Scientist: The target is VP5 from Microviridae: MILNIYAIRDTKSGYMNPTFELNDAVAMRNFQYACQQTDSMLFACASDFELYQIGWYNTETGSIEDGIPHRFLCSGTDAVMAELNKKE
The starting antibody Fv, numbered sequentially along its heavy (H:) and light (L:) chains, is: VH: EVKLVESEGGLVQPGSSMKFSCTASGFTLSDYFMAWVRQVPGKGLEWVANINLAGSSADYLDSLKSRFIISRDNAKNILYLQMSSLKSEDTATYYCAREGQVGSHEYWGQGTTLTVSS VL: DIVMTQSQKFMSTSVGDRVSVTCKASQNVKKQLAWYQQKPGQSPKALIYSASYRHSGVPDRFTGSGSGTDFTLTINNVQSEDLAYFCQQTRSTVWTFGGGTKLEIK

Modelled complex:
Amino acid sequence: MILNIYAIRDTKSGYMNPTFELNDAVAMRNFQYACQQTDSMLFACASDFELYQIGWYNTETGSIEDGIPHRFLCSGTDAVMAELNKKE
Amino acid sequence: EVKLVESEGGLVQPGSSMKFSCTASGFTLSDYFMAWVRQVPGKGLEWVANINLAGSSADYLDSLKSRFIISRDNAKNILYLQMSSLKSEDTATYYCAREGQVGSHEYWGQGTTLTVSS
Amino acid sequence: DIVMTQSQKFMSTSVGDRVSVTCKASQNVKKQLAWYQQKPGQSPKALIYSASYRHSGVPDRFTGSGSGTDFTLTINNVQSEDLAYFCQQTRSTVWTFGGGTKLEIK
């Protein structure tokens, strides 16, 4: 099976440690949650952070393929705004 | 069942504007990148644009970037393509598509035809 | 842009045959290549992603192979109707398509 490789980019310092997720919806939910932790840099400086898919991983062969260009899912600002809209 | 339905096409004159909509059902639109692909007579398939989950970022075919705008309304499960300053070379069948594995398009609408002719 | 070339625009074949549809990229696209089928009057249908992986519900008579610049879609047990096959590179935006290969089934 193929897993997607995601990373949060700090526009000031570079990419944070990658994660392996099944799909964009899971990666987005996890990023939104991280951006809502009010004692975190992701909350305080949300506009500095961006979520990308950077590749994929084949669990059957162990091969990793890079995704170039990296696929931009959303910004930390998008993630914070999406949570505010979900309060309906 | 995943379903994508484009709005009605038409015949317009050069220089006109037109907006297509694509209504999605059977899935949550905000979970996916969405795309427009057109089939130009004589040139085959041409990727037009895509838009990220939140609708905050879009990529375009360079030649269309100044005239075409992709957008989405996630609350209504609708994808849009706004086209302005239309030219005869924009004559094509336009497909709404769900974009999956980097550029891959697993689900397509039925297509809607735009004819730009004087 | 990366140009995708399908050098054979038409291929004659018979029901039950094995055919190979080829696609050449102007640049190395690694394994980031998709294949589509289009029947007359219908929208394209996704067959293969990442050069060799079948989409859900696609029969195993469709096999994708290749990497880099040279790719092949192999169709075993060809079935009736005129069908078109398109490749698409998924390495770099814009996701360019090949010009298509149409099977003429006799």
């Amino acid at each position: 099976m193929i897993l997607n490789i995601y990373a949060i980019r700090d526009t000031k310092s570079g990419y944070m440690n990658p994660t392996f997720e099944l799909n964009d919806a899971v990666a987005m939910r996890n990023f939104q949650y991280a951006c809502q932790q009010t004692d975190s840099m992701l909350f305080a400086c949300a506009s500095d952070f961006e979520l990308y898919q950077i590749g994929w991983y084949n669990t059957e062969t162990g091969s990793i393929e890079d995704g170039i260009p990296h696929r931009f899912l959303c910004s930390g600002t998008d993630a914070v705004m999406a949570e505010l809209n979900k309060k309906e | 069942e995943v379903k994508l339905v484009e709005s009605e096409g038409g015949l317009v004159q050069p220089g006109s504007s037109m907006k297509f909509s694509c209504t999605a059902s059977g899935f949550t639109l905000s979970d996916y990148f969405m795309a427009w692909v057109r089939q130009v007579p004589g040139k085959g398939l041409e990727w037009v644009a895509n838009i990220n989950l939140a609708g905050s970022s879009a990529d375009y075919l360079d030649s269309l970037k100044s005239r075409f705008i992709i957008s989405r309304d996630n609350a209504k499960n609708i994808l849009y393509l706004q086209m302005s300053s239309l030219k005869s070379e924009d004559t094509a069948t336009y497909y709404c598509a769900r974009e999956g594995q980097v550029g891959s398009h697993e689900y397509w609408g039925q297509g809607t035809t735009l004819t730009v002719s004087s | 842009d990366i140009v995708m070339t399908q050098s054979q625009k038409f291929m004659s074949t018979s029901v039950g045959d094995r055919v190979s549809v080829t696609c050449k990229a102007s640049q190395n696209v690694k394994k980031q290549l998709a294949w589509y089928q289009q029947k007359p009057g219908q929208s394209p249908k996704a067959l293969i992603y990442s050069a060799s992986y079948r989409h859900s519900g696609v029969p195993d008579r469709f096999t994708g192979s290749g990497s880099g610049t040279d790719f092949t879609l192999t169709i075993n047990n060809v079935q009736s109707e005129d069908l078109a096959y398109f490749c698409q590179q998924t390495r770099s935006t814009v996701w360019t398509f090949g010009g298509g290969t149409k099977l003429e089934i006799k």

Colleague: All structures and binding effects here are computed predictions, not laboratory measurements.

Scientist: What do H:L53V in CDR-H2 and L:R91H in CDR-L3 do?

Colleague: The modelled interface deteriorates. H:L53 originally rests against target D24 and M28, and L:R91 forms a salt bridge with target D66. The mutant has no reliable pose, but shorter reach and lost charge are plausible causes.

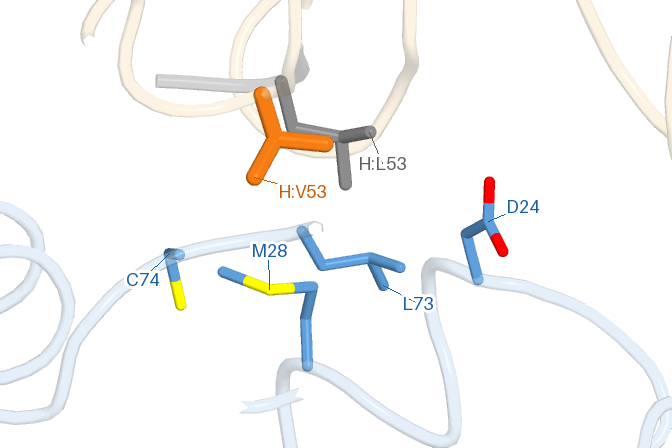
H:L53V near target D24, M28 and L73, with the old side chain gray, the new one orange and the target blue. These views use one predicted model apiece and draw its polar contacts as dashes; only those that persist from model to model count as bonds in the text.

Scientist: And H:Q101N in CDR-H3 with L:Q32R in CDR-L1?

Colleague: Predicted affinity is higher, making this the working design. H:Q101 only grazes target N4, whereas the asparagine meets D24 and hydrogen-bonds to W56 through backbone. L:R32 keeps the glutamine's contact with W56 and adds a salt bridge to E65, suiting this acidic patch. Either mutation could be responsible.

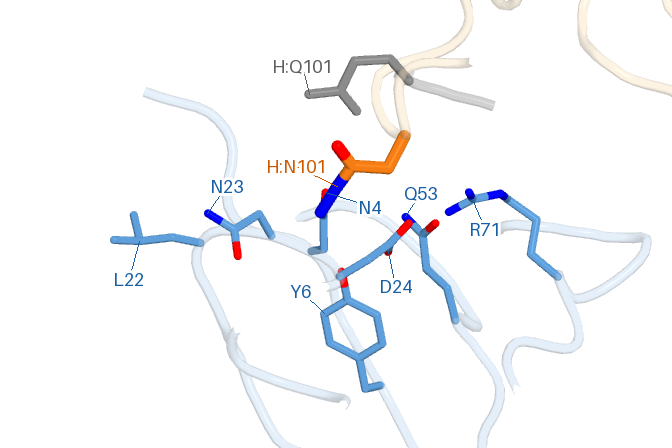
H:Q101N among target N4, L22, N23 and D24.

Scientist: How about H:F33N in CDR-H1, with H:L53K and H:S56T?

Colleague: They are expected to reduce affinity sharply. In the working design, H:F33 lies against target R71 and L73, H:L53 against M28 and L73, and H:S56 hydrogen-bonds to D78. The mutant's placement is uncertain, but polar replacements probably suit the greasy surface around L73 poorly.

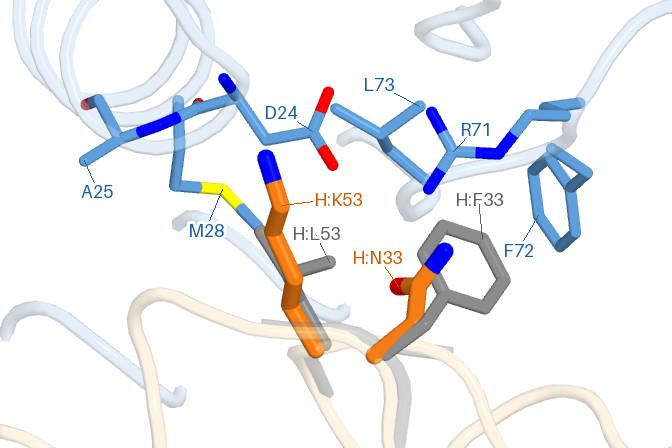
H:L53K and H:F33N overlaid on the earlier pose, near target M28, R71 and L73.

Scientist: What about H:F33V, H:N52R and L:S92E?

Colleague: The predicted effect is strongly negative, with no dependable pose. L:S92 only brushes target P69, but H:N52 hydrogen-bonds to the backbone of L73. Arginine may be too long for that, and valine too small to replace the H:F33 ring.

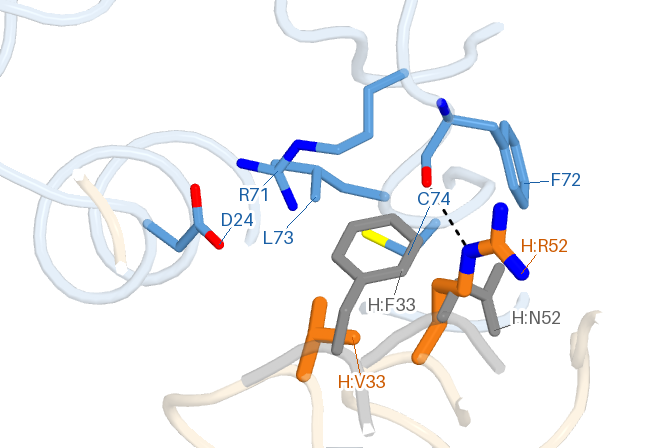
H:N52R and H:F33V beside target R71, F72 and L73.

Scientist: Suppose the design takes H:N101E and L:R32Q?

Colleague: Predicted affinity is lower. The glutamate reaches target N4, N23 and D24, but brings its negative charge close to D24. The glutamine still touches W56 but gives up the E65 salt bridge. Both electrostatic changes look unfavorable.

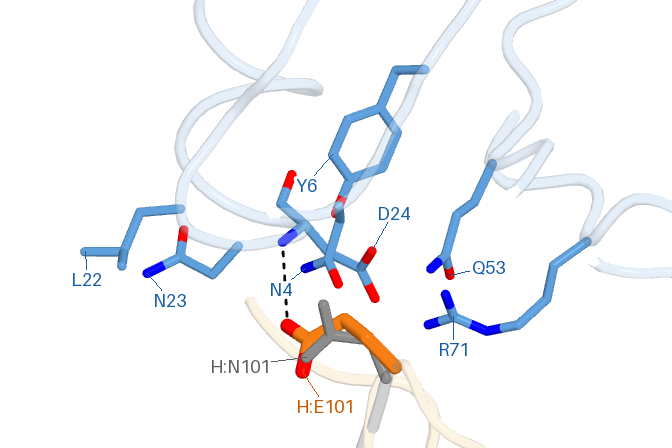
H:N101E near target N4, N23, D24 and Q53.

Scientist: What comes of H:S57Q, H:S104T and L:K30R?

Colleague: Predicted affinity is essentially unchanged, so the working design stays. H:Q57 touches target F72 as the serine does, and neither residue at H:104 makes lasting contact. L:R30 preserves the lysine's salt bridge to D66 and also meets E65. Elsewhere, H:E99 pairs with target R71 while H:N101 loses its bond to W56, perhaps an even trade.

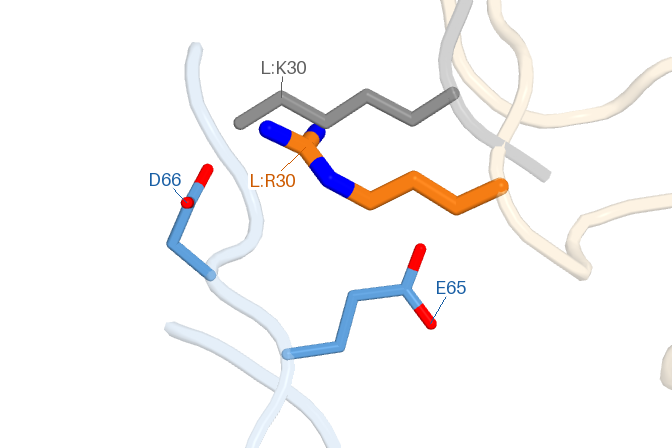
L:K30R beside target E65 and D66.

Scientist: And H:A58S, together with H:V102G and H:G103P in CDR-H3?

Colleague: The modelled interface improves greatly, and this becomes the working design. H:58 stays out of contact and H:102 still skims target W56, but the proline now rests on that ring. H:N101 trades D24 and W56 for a bond to the L22 backbone, H:N52 bonds to the F72 backbone, and H:E99 pairs with R71, although H:S56 loses its D78 bond. Flexible glycine beside rigid proline may set a better loop shape.

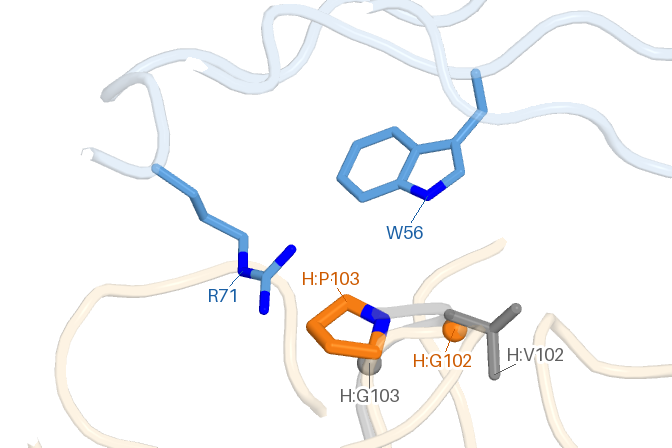
H:G103P and H:V102G near target W56 and R71.

Scientist: What happens with H:G102A, L:R32I and, in CDR-L2, L:S50Y?

Colleague: Predicted affinity is much lower. The tyrosine adds contacts with target I2, W56 and E65, but isoleucine keeps only W56, losing the E65 salt bridge. The alanine makes no lasting contact, and the newly gained links to L22, F72 and R71 disappear. Extra bulk apparently cannot replace these polar interactions.

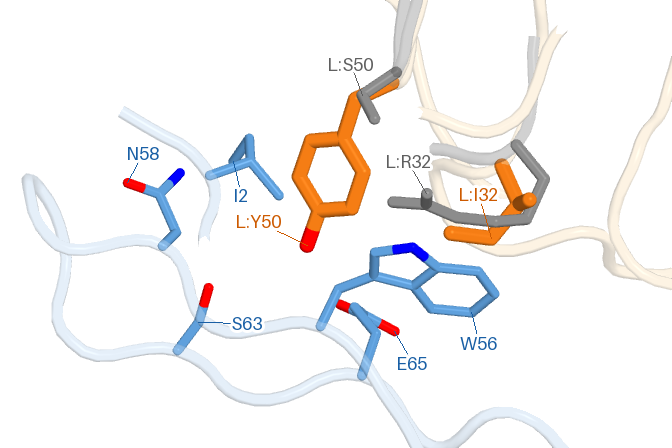
L:R32I and L:S50Y near target I2, W56 and E65.

Scientist: How does the design fare with H:F33Q and L:T93K?

Colleague: The modelled interface deteriorates badly. Glutamine hydrogen-bonds to target R71 but abandons L73, and H:N52 and H:L53 also lose contacts along that strand. L:K93 loses only a faint touch on P69, so I suspect the missing aromatic ring matters more.

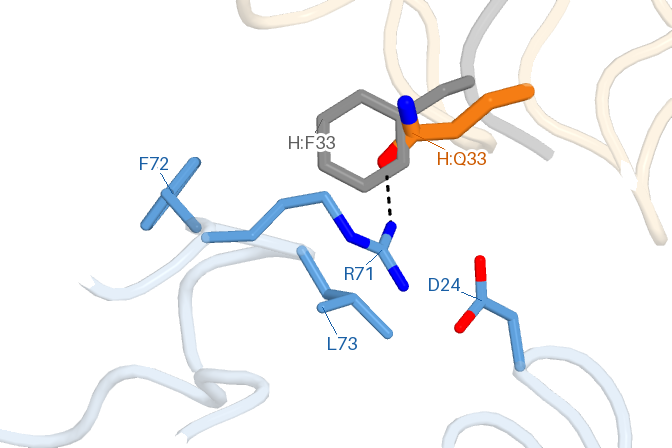
H:F33Q beside target R71, F72 and L73.

Scientist: What about H:N52D, H:S57Y and L:R32I?

Colleague: A large reduction in affinity is expected, and the pose is unresolved. Aspartate lacks the side-chain donor that H:N52 can offer the backbone of target F72 and L73, and isoleucine cannot pair with E65. Tyrosine might also crowd F72.

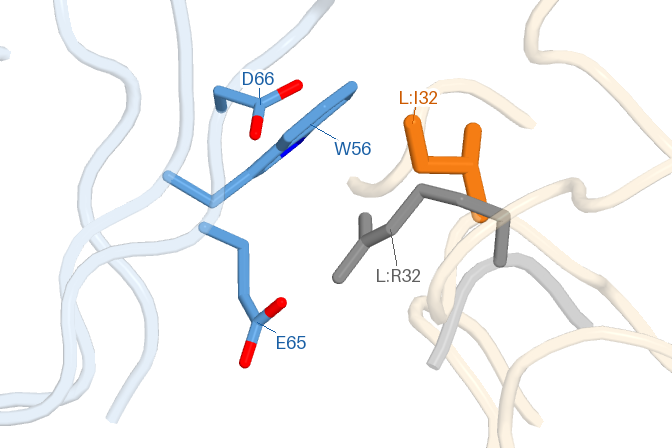
L:R32I near target W56, E65 and D66.

Scientist: And H:A54M, H:P103E and L:R32A?

Colleague: Their predicted effect is heavily negative. Methionine extends the alanine's contact with target D78 to C74 and A82, and H:E103 leaves W56 for a salt bridge with R71. But L:A32 loses both W56 and E65, and H:N101 loses its bonds to N4 and L22. Those losses seem to outweigh the additions.

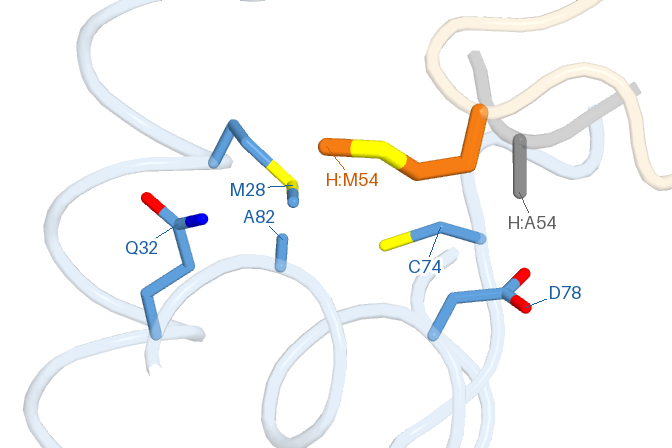
H:A54M near target C74, D78 and A82.

Scientist: What do H:N101T, L:Y53G and L:R91T give?

Colleague: Far lower predicted affinity, with no trustworthy pose. They remove the amide bonding to target N4 and L22, the CDR-L2 ring covering M1 and I2, and the arginine holding D66 and the I68 backbone. Any of these could matter.

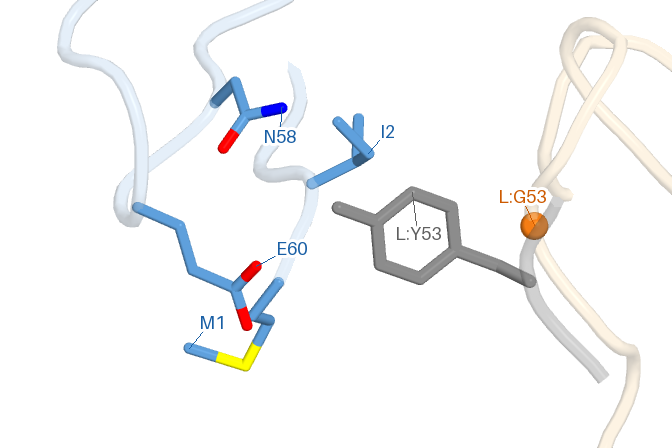
L:Y53G near target M1, I2, N58 and E60.

Scientist: How about H:P103I with L:R91P?

Colleague: The modelled interface deteriorates markedly. Isoleucine retains the contact with target W56, but L:P91 has neither charge nor donor for D66 and I68. H:N101 also shifts from N4 and L22 toward N23 and D24, suggesting a rearranged CDR-H3.

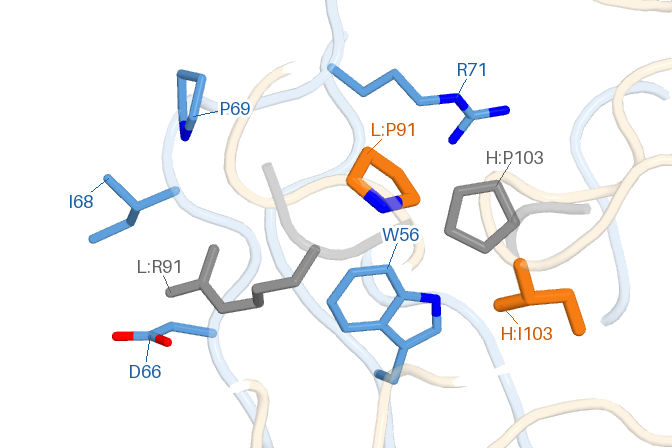
L:R91P and H:P103I near target W56, D66 and I68.

Scientist: What if CDR-H2 takes H:L53W, H:A54D and H:S56R?

Colleague: That is expected to reduce affinity severely. No pose is convincing, but tryptophan may overfill the leucine's place against target M28 and L73, and aspartate would face acidic D78. H:S56 has only glancing contacts, leaving the arginine's role unclear.

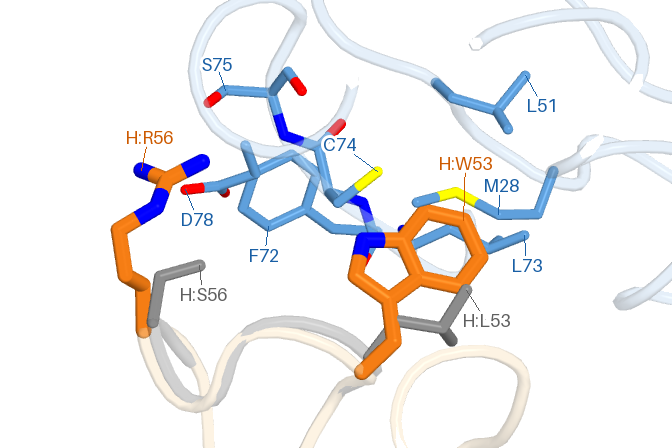
H:L53W and H:S56R overlaid on the earlier pose, near target M28, L73 and D78.

Scientist: And H:N52W with L:K30R?

Colleague: The predicted effect is strongly negative, and the binder cannot be placed reliably. L:K30R keeps the charge facing target D66 and is tolerated in an earlier design. Suspicion therefore falls on tryptophan, bulky where a small amide bonds to the F72 and L73 backbone.

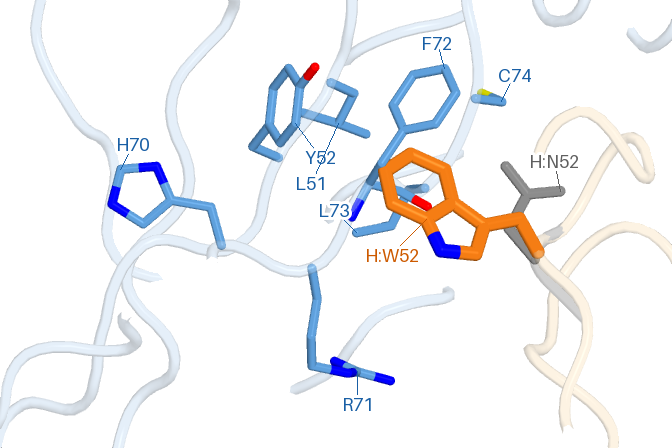
H:N52W overlaid on the earlier pose, near target R71, F72 and L73.

Scientist: What about H:A54G, H:S57Q and L:K30R?

Colleague: They are expected to enhance affinity, giving a new working design. L:R30 keeps the salt bridge to target D66 and adds a bond to its backbone. H:Q57 stays on F72, glycine eases off D78, and H:P103 loses its W56 contact. H:S57Q and L:K30R appear earlier in a neutral design, so the glycine or the altered CDR-H3 background may make the difference.

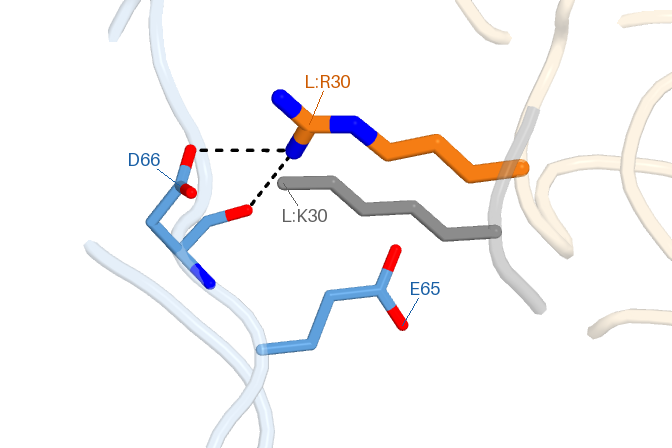
L:K30R next to target E65 and D66.

Scientist: What follows from H:T28A and H:Y32N in CDR-H1, plus L:R32G?

Colleague: Predicted affinity is substantially lower. H:T28 touches target K86, H:Y32 touches A25, and L:R32 engages W56 and E65. None of the smaller replacements maintains contact, probably for lack of reach.

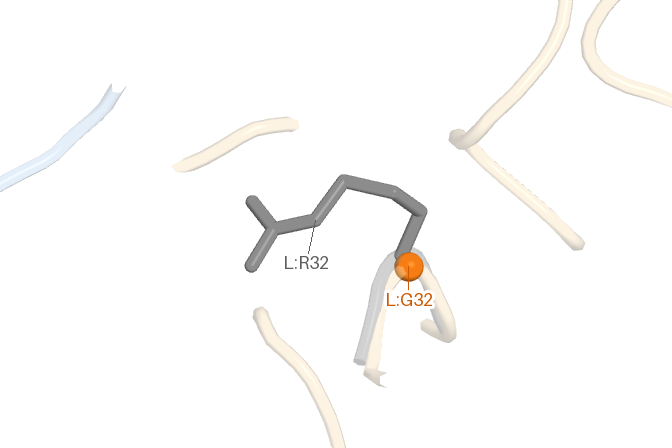
L:R32G with the old binder overlaid on the new pose, and no target residue close enough to draw.

Scientist: Which design is best overall?

Colleague: The one carrying H:A54G, H:S57Q, H:A58S, H:Q101N, H:V102G, H:G103P, L:K30R and L:Q32R. Its modelled interface is confident and far better than the starting one: VH: EVKLVESEGGLVQPGSSMKFSCTASGFTLSDYFMAWVRQVPGKGLEWVANINLGGSQSDYLDSLKSRFIISRDNAKNILYLQMSSLKSEDTATYYCAREGNGPSHEYWGQGTTLTVSS VL: DIVMTQSQKFMSTSVGDRVSVTCKASQNVRKRLAWYQQKPGQSPKALIYSASYRHSGVPDRFTGSGSGTDFTLTINNVQSEDLAYFCQQTRSTVWTFGGGTKLEIK

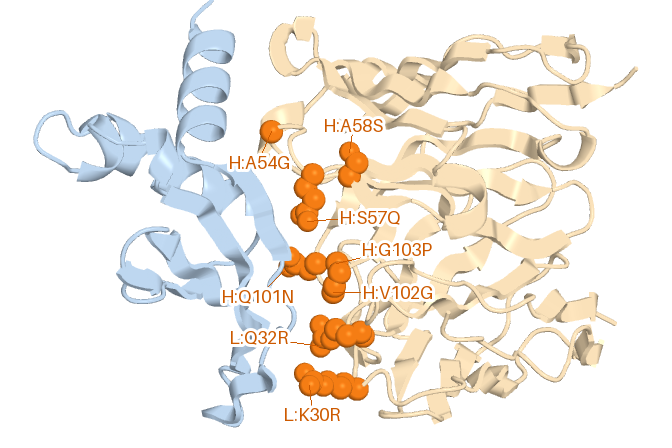
The final complex, with the target pale blue, the binder pale orange and side chains differing from the start as orange spheres.

Scientist: So what does this target want from a binder?

Colleague: The predictions favor an aromatic H:F33 and a medium-sized hydrophobic H:L53 around target L73, with the small amide of H:N52 bonding to that strand's backbone. They favor arginines at L:30, L:32 and L:91 along target E65, D66 and I68, and the L:Y53 ring on I2. In CDR-H3, they favor a neutral H:N101 bonding to target N4 and L22, followed by glycine and proline.

They disfavor bulk at H:52, losing the H:33 ring, removing light-chain positive charge, and placing acids near target D24 or D78. Because the mutations come in groups, these preferences are inferences, and added contacts alone do not ensure higher predicted affinity.